# Fitting a nanobody to a DUF4279 domain

The site on this DUF4279 domain-containing protein from Myxococcaceae posed a mixed chemical problem. Its strands presented valines and aromatic rings among charged groups, while a loop offered proline, glutamine and arginine. A nanobody had to cover nonpolar surface without leaving buried polar groups unpaired. All structures and binding effects here were computed, and none was measured experimentally.

Target: MIVGVLRVSSPAFDVKAFLTRFPGLEPETVWRRGEPRQPRGEHADSGFHRTIVEAETGGEAVAEASRALTAMGPALEELRRLAVPCVVDFGMFIGGARRFTGSLALSPGDLRWFAEQGVGVTVSAYPASDEEDAEPASH

Starting nanobody: QVQLVESGGGLVQSGDSLRLSCTASGRFITILYMGWYRQAPGKRRELVADISSDGKTNYADSVKGRFTISRDNTKDTVYLQMNSLKPEDTAVYYCNALTEFPNADYWGKGTQVTVSS

Backbone model:
């Protein structure tokens, strides 16, 4: 199971104004520099994030990310103009009895495409438990 | 992908008690912290109390001794017992959760607490 999260943030980003210009983005979380954050302190930047991938395989995950980012084309173009970093973080749950290993394969074409969108890629690996593997999509 | 649902707010008299609850649902790996913030009109959102997954608590000075936060990890639920309520406690109370992945704070829509004198 792979979950991909688009994260858009920078210290100078006027996220509120940006989201007003692009209301269809539907972010899951929005924060502004100086707002409180857990466990203590304040956010050092402003940004938003949104889950854009929920896939069983690495190939499906990359395809879903590409489709979601394509649908955001005008917003991504503006983020490039504003020089606001954009990253898709692929969370992988590996090491349990069902999934000893996992792979996220990005072809040279995939790498070029993400770069052209101005979107970085992070992969974050987490230990899976057998119980979490048995319930992949719900809580 | 994480939704927080608060309940338990309302209108009460000074000196009364209320118990707020908040349940997290959706896809997440681990909730590292859950807590309550509040916001009165014209003020910044401020921490009321939070609790880590291992049960360590933190309280704003203004609520110490009156409010108690607790957490049920098996239900991903946090509670705020608010005793000896004062008109100054009037605010919208927001549940917050910090997840491990994505490493981000999630916020509930808030529940109104109004304490009349």
């Amino acid at each position: 199971m792979i979950v991909g999260v688009l994260r858009v943030s920078s210290p100078a980003f006027d996220v509120k104004a940006f989201l007003t210009r692009f209301p269809g983005l539907e972010p899951e979380t929005v924060w502004r520099r100086g707002e409180p954050r857990q466990p203590r302190g304040e956010h050092a930047d402003s940004g938003f994030h949104r889950t854009i991938v929920e896939a069983e395989t690495g190939g499906e995950a990359v395809a879903e990310a590409s489709r979601a980012l394509t649908a955001m084309g005008p917003a991504l173009e503006e983020l490039r103009r504003l020089a606001v970093p954009c990253v898709v973080d692929f969370g992988m749950f590996i090491g349990g009895a069902r999934r000893f290993t996992g792979s996220l394969a990005l072809s040279p074409g995939d790498l070029r495409w993400f770069a052209e969108q101005g979107v970085g890629v992070t992969v974050s690996a987490y230990p899976a438990s057998d119980e979490e593997d048995a319930e992949p999509a719900s809580h | 992908q994480v939704q927080l649902v608060e309940s338990g707010g309302g209108l009460v008299q000074s000196g009364d008690s209320l118990r707020l609850s908040c349940t997290a649902s959706g896809r997440f790996i681990t909730i590292l912290y859950m807590g309550w913030y509040r916001q009165a009109p014209g003020k910044r959102r401020e921490l009321v109390a939070d609790i880590s997954s291992d049960g360590k608590t933190n309280y704003a000075d203004s609520v110490k001794g009156r409010f108690t936060i607790s957490r049920d990890n098996t239900k991903d639920t946090v509670y705020l017992q608010m005793n000896s309520l004062k008109p100054e406690d009037t605010a919208v109370y927001y549940c917050n959760a910090l997840t491990e992945f994505p490493n981000a704070d999630y916020w509930g829509k808030g529940t109104q607490v109004t304490v009349s004198s």

Numbering runs sequentially along each chain, without an antibody scheme.

## 1. Ala97Asn

Binder Ala97, in CDR3, only grazed target Gln38. Ala97Asn was predicted to make binding far worse, and the starting design was kept. No reliable pose emerged; a larger, polar side chain may not have fitted at the loop's base.

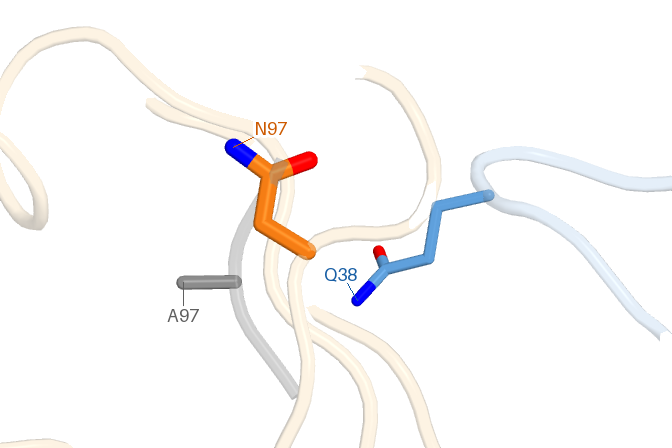
Ala97Asn overlaid on the earlier pose near target Gln38, with the old side chain gray, the new orange and target residues blue. These views use one predicted model apiece and draw its polar contacts as dashes; only those that persist from model to model count as bonds in the text.

## 2. Glu100Leu

Binder Glu100, in CDR3, lay against target Tyr126. In a word, the prediction for Glu100Leu was better, and it was carried forward. Leucine kept that contact, probably covering the ring without the cost of stripping water from a carboxylate.

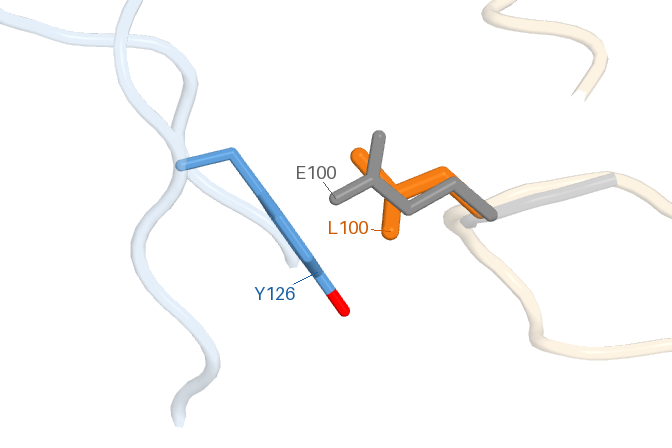
Glu100Leu beside target Tyr126.

## 3. Tyr106Lys

Binder Tyr106, in CDR3, rested on target Thr29. The Tyr106Lys form performed far worse in the model than the best design so far and was dropped. Its placement was uncertain, but a flexible, charged chain was plausibly a poor substitute for the ring.

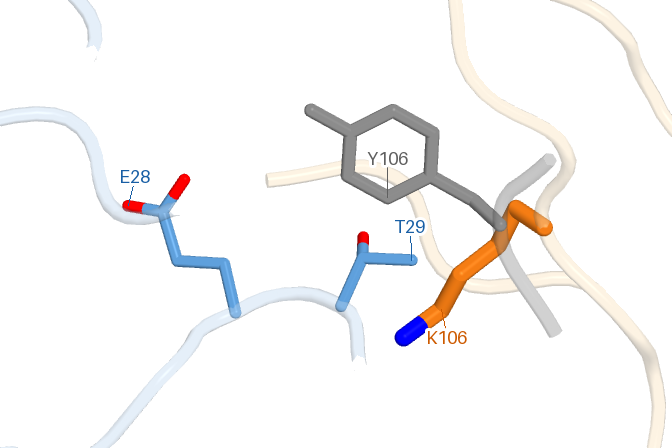
Tyr106Lys with target Glu28 and Thr29.

## 4. Asn58Tyr

Binder Asn58, in CDR2, scarcely reached target Arg40. Asn58Tyr improved predicted binding and joined Glu100Leu in the best design so far. Tyrosine packed against Arg40, probably because an aromatic face suits arginine's flat, charged end. Binder Asp50 also gained a salt bridge to Arg40, and binder Tyr106 a hydrogen bond to target Glu28.

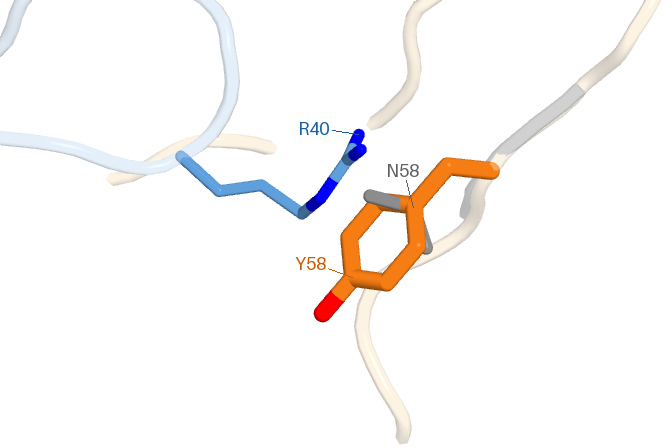
Asn58Tyr beside target Arg40.

## 5. Arg27Ala

Binder Arg27, in CDR1, formed a salt bridge with target Glu54. The computed verdict on Arg27Ala was worse, so arginine stayed. Alanine merely brushed target Glu54, Pro136 and Ser138, and the lost charge pair was the likely cost.

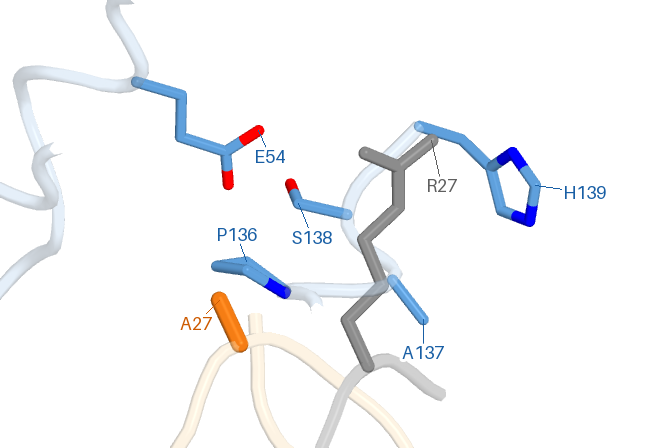
Arg27Ala near target Glu54, Pro136 and Ser138.

## 6. Pro102Leu

Binder Pro102, in CDR3, sat on target Val5. Against the target, the Pro102Leu form was predicted to do far worse, and it was discarded. Leucine touched target Val5 and Asp89, and its backbone hydrogen-bonded to target Arg7 and Tyr126. However, the pose moved, and binder Phe101 lost Val5 and Asp89. Proline's rigidity may have held the loop in shape.

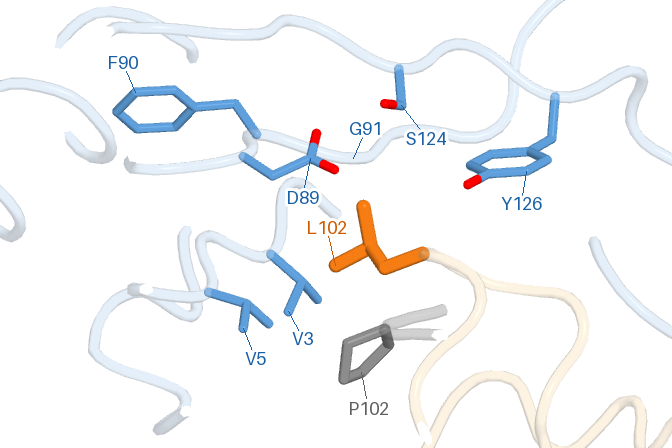
Pro102Leu among target Val3, Val5, Asp89 and Tyr126.

## 7. Pro102Arg

The next substitution put arginine in place of the same proline, over target Val5. It weakened predicted binding greatly and was rejected. Arginine kept Val5, formed a salt bridge with target Glu28 and hydrogen-bonded to target Thr51, but binder Asp105 lost target Arg37 and Gln38. Again, added contacts apparently could not replace proline's backbone constraint.

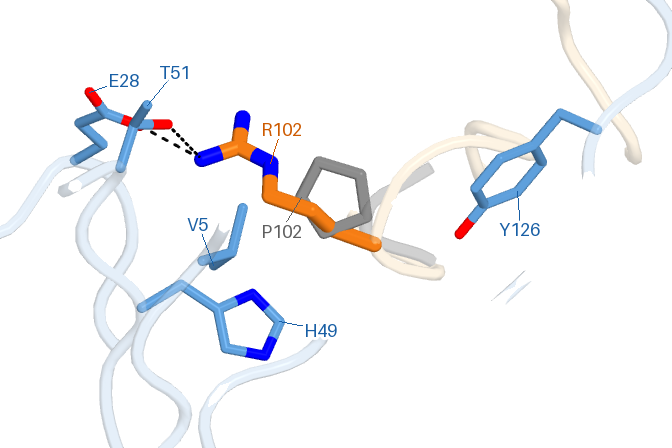
Pro102Arg with target Val5, Glu28 and Thr51.

## 8. Asp105Tyr

Binder Asp105, in CDR3, lay against target Arg37 and hydrogen-bonded to the backbone of target Gln38. The prediction for Asp105Tyr came out far worse, and aspartate was retained. Tyrosine hydrogen-bonded to both residues, but the binder shifted and its Phe101 lost target Val5 and Asp89. Extra bulk, or the loss of negative charge beside Arg37, could have been responsible.

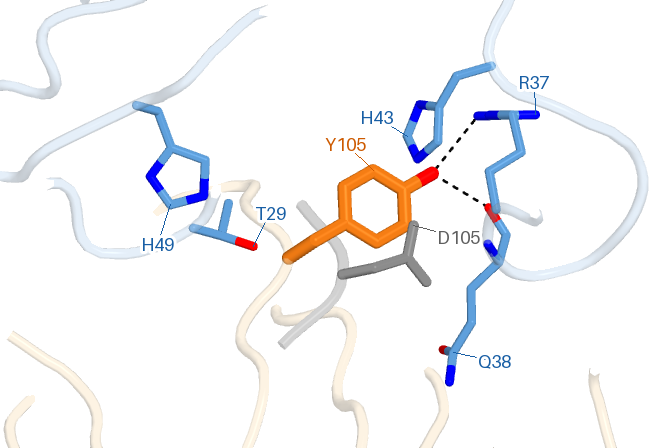
Asp105Tyr near target Arg37, Gln38 and His49.

## 9. Phe101Ser

Binder Phe101, in CDR3, spanned target Val3, Val5, Asp89, Gly91, Ser124 and Tyr126. The Phe101Ser form fell far below the best design so far in the prediction and was set aside. It had no dependable pose, presumably because small, polar serine could not cover this largely nonpolar patch.

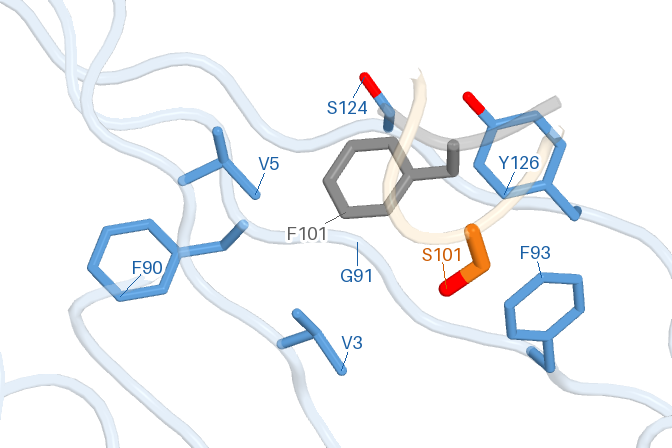
Phe101Ser overlaid on the earlier pose near target Val3, Val5, Gly91 and Tyr126.

## 10. Leu98Ala

Binder Leu98, in CDR3, packed against target Gln38. Leu98Ala made modelled binding far worse, so leucine stayed. Alanine hardly reached Gln38, and the hydrogen bonds from binder Asp105 and Tyr106 disappeared. Leucine's bulk probably supported these neighbouring contacts as well as its own.

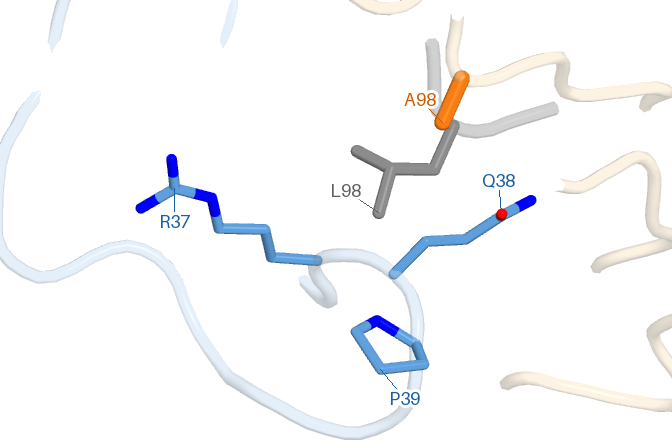
Leu98Ala beside target Arg37, Gln38 and Pro39.

## 11. Phe101Ile

Isoleucine replaced the binder ring that covered the strand patch around target Gly91. The computed result was far worse, and Phe101Ile was dropped. Isoleucine touched target Val3, Gly91, Met92, Phe93 and Tyr126, but not Val5, Asp89 or Ser124. Being nonpolar was apparently insufficient without the ring's reach and flatness.

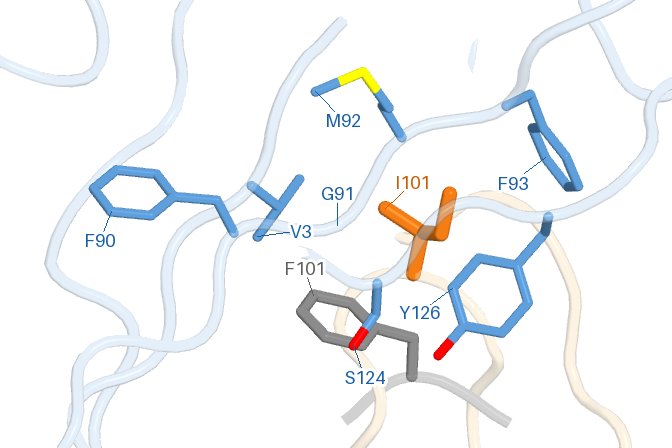
Phe101Ile among target Val3, Gly91, Met92, Phe93 and Tyr126.

## 12. Phe101Val

Valine was tried at the same binder position, where phenylalanine lay across target Val3, Gly91 and Tyr126. This form was predicted to perform far worse than the best design so far and was not kept. No trustworthy pose was found; valine was probably too short to fill the space.

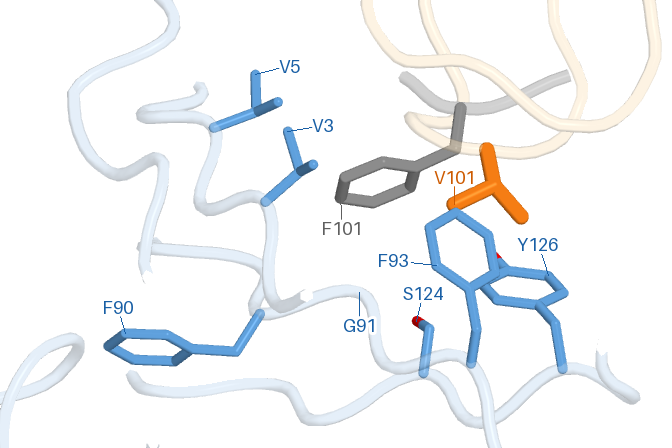
Phe101Val with target Val3, Val5, Gly91 and Tyr126.

## 13. Asn96Arg

Binder Asn96, at the base of CDR3, both hydrogen-bonded to and packed against target Gln38. Asn96Arg left predicted binding far worse and was rejected. The model could not place the variant with confidence. A long cation may have crowded Gln38 or been repelled by the target's nearby arginines.

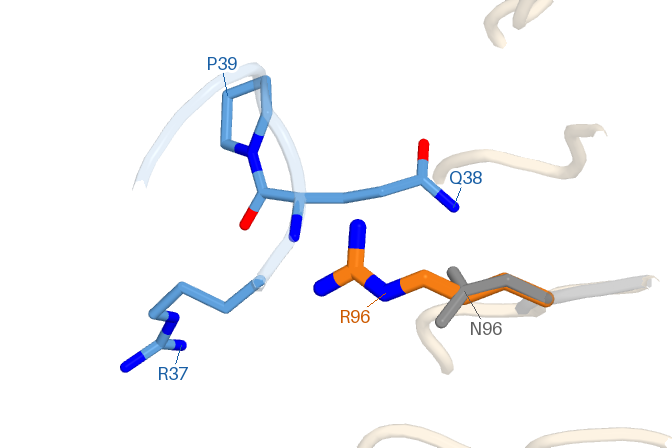
Asn96Arg overlaid on the earlier pose near target Arg37, Gln38 and Pro39.

## 14. Asp50Asn

Binder Asp50, in CDR2, held a salt bridge with target Arg40. Summed up in a word, the prediction for Asp50Asn was better, and it became the best design so far. Asparagine traded the bridge for hydrogen bonds to target Gln38 and the backbone of target Pro39. Binder Asn96 and Asn103 gained backbone hydrogen bonds to target Gln38 and Arg7, respectively. An amide can donate as well as accept hydrogen bonds, which probably suited this loop.

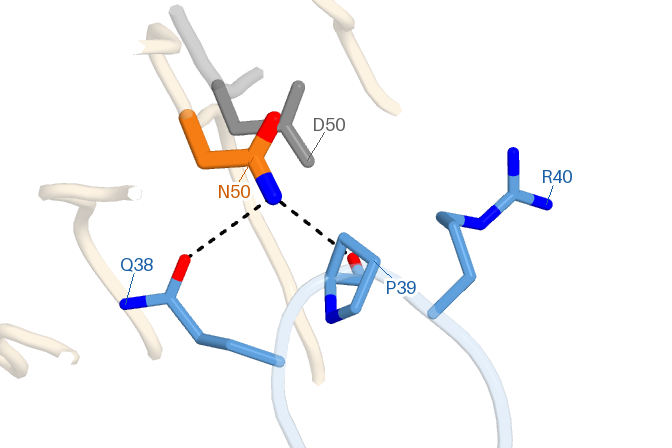
Asp50Asn with target Gln38, Pro39 and Arg40.

## 15. Phe101Leu

Binder Phe101 now rested on target Val3, Gly91 and Tyr126. The Phe101Leu form did worse in the model, so phenylalanine remained. Leucine kept Val3 and Gly91 and reached target Met92 and Phe93, but lost Tyr126. It seemingly replaced the flat ring only in part.

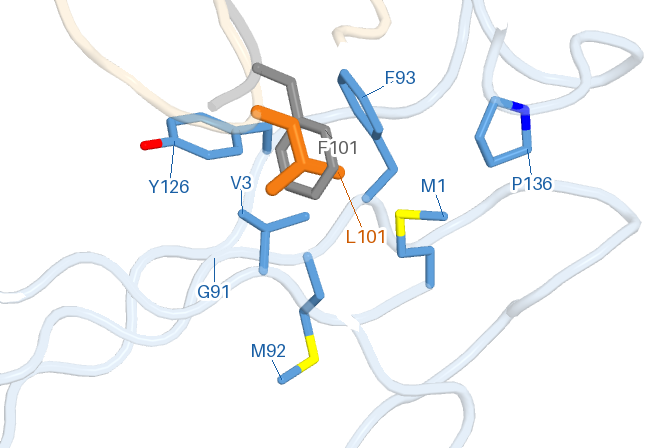
Phe101Leu among target Val3, Gly91, Phe93 and Tyr126.

## 16. Leu100Asn

Binder Leu100 lay against target Tyr126. Leu100Asn was predicted to make binding far worse and was discarded. Asparagine still touched Tyr126 and added a backbone hydrogen bond to it, but the pose moved and binder Ile29 lost target Phe93. Together with the earlier glutamate, this suggested a preference for nonpolar side chains here.

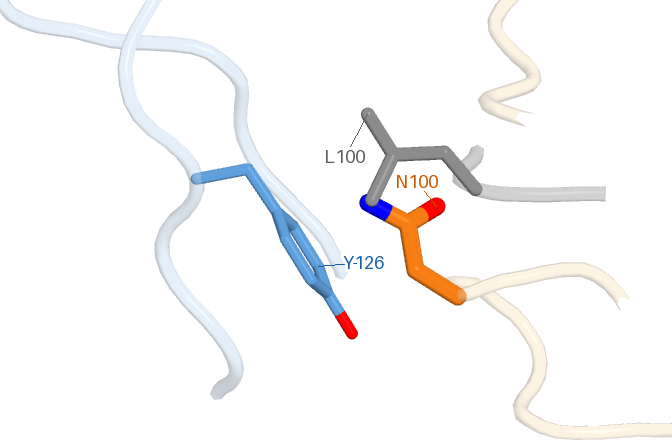
Leu100Asn beside target Tyr126.

## The resulting design

The best design overall carried Asp50Asn+Asn58Tyr+Glu100Leu. Its predicted binding was far better than that of the starting nanobody, although confidence in the modelled interface was only moderate.

Final nanobody: QVQLVESGGGLVQSGDSLRLSCTASGRFITILYMGWYRQAPGKRRELVANISSDGKTYYADSVKGRFTISRDNTKDTVYLQMNSLKPEDTAVYYCNALTLFPNADYWGKGTQVTVSS

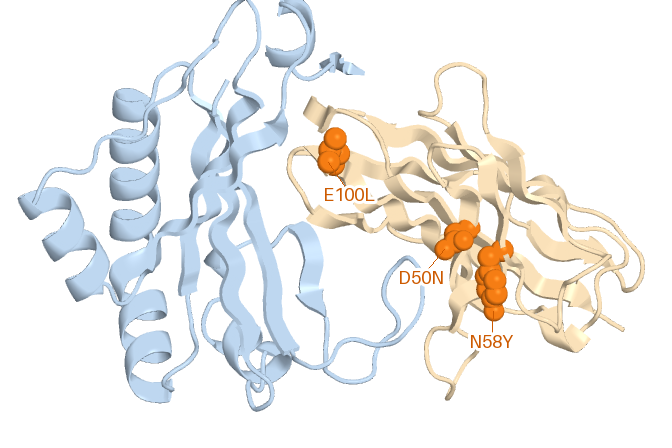
The final complex, with the target pale blue, the binder pale orange and side chains that differ from the start as orange spheres.

## What this target wants

On the target's strands, the predictions favored a nonpolar CDR3 tip: leucine at binder position 100 against Tyr126, phenylalanine at 101 over Val3, Gly91 and Tyr126, and proline at 102 on Val5. Binder Arg27 was worth keeping opposite target Glu54, as was Tyr106 near target Glu28 and Thr29.

Along the target's loop, they favored compact amides at binder positions 50 and 96 to hydrogen-bond with Gln38, leucine at 98 to pack against it, tyrosine at 58 on Arg40 and aspartate at 105 near Arg37. Small alanine was preferred at 97.

The predictions argued against polar residues at binder position 100, smaller side chains at 98 or 101, bulkier ones at 96, 97 or 105, and removing Pro102. New hydrogen bonds or salt bridges were no guarantee of better predicted binding, particularly when they came with a disturbed CDR3.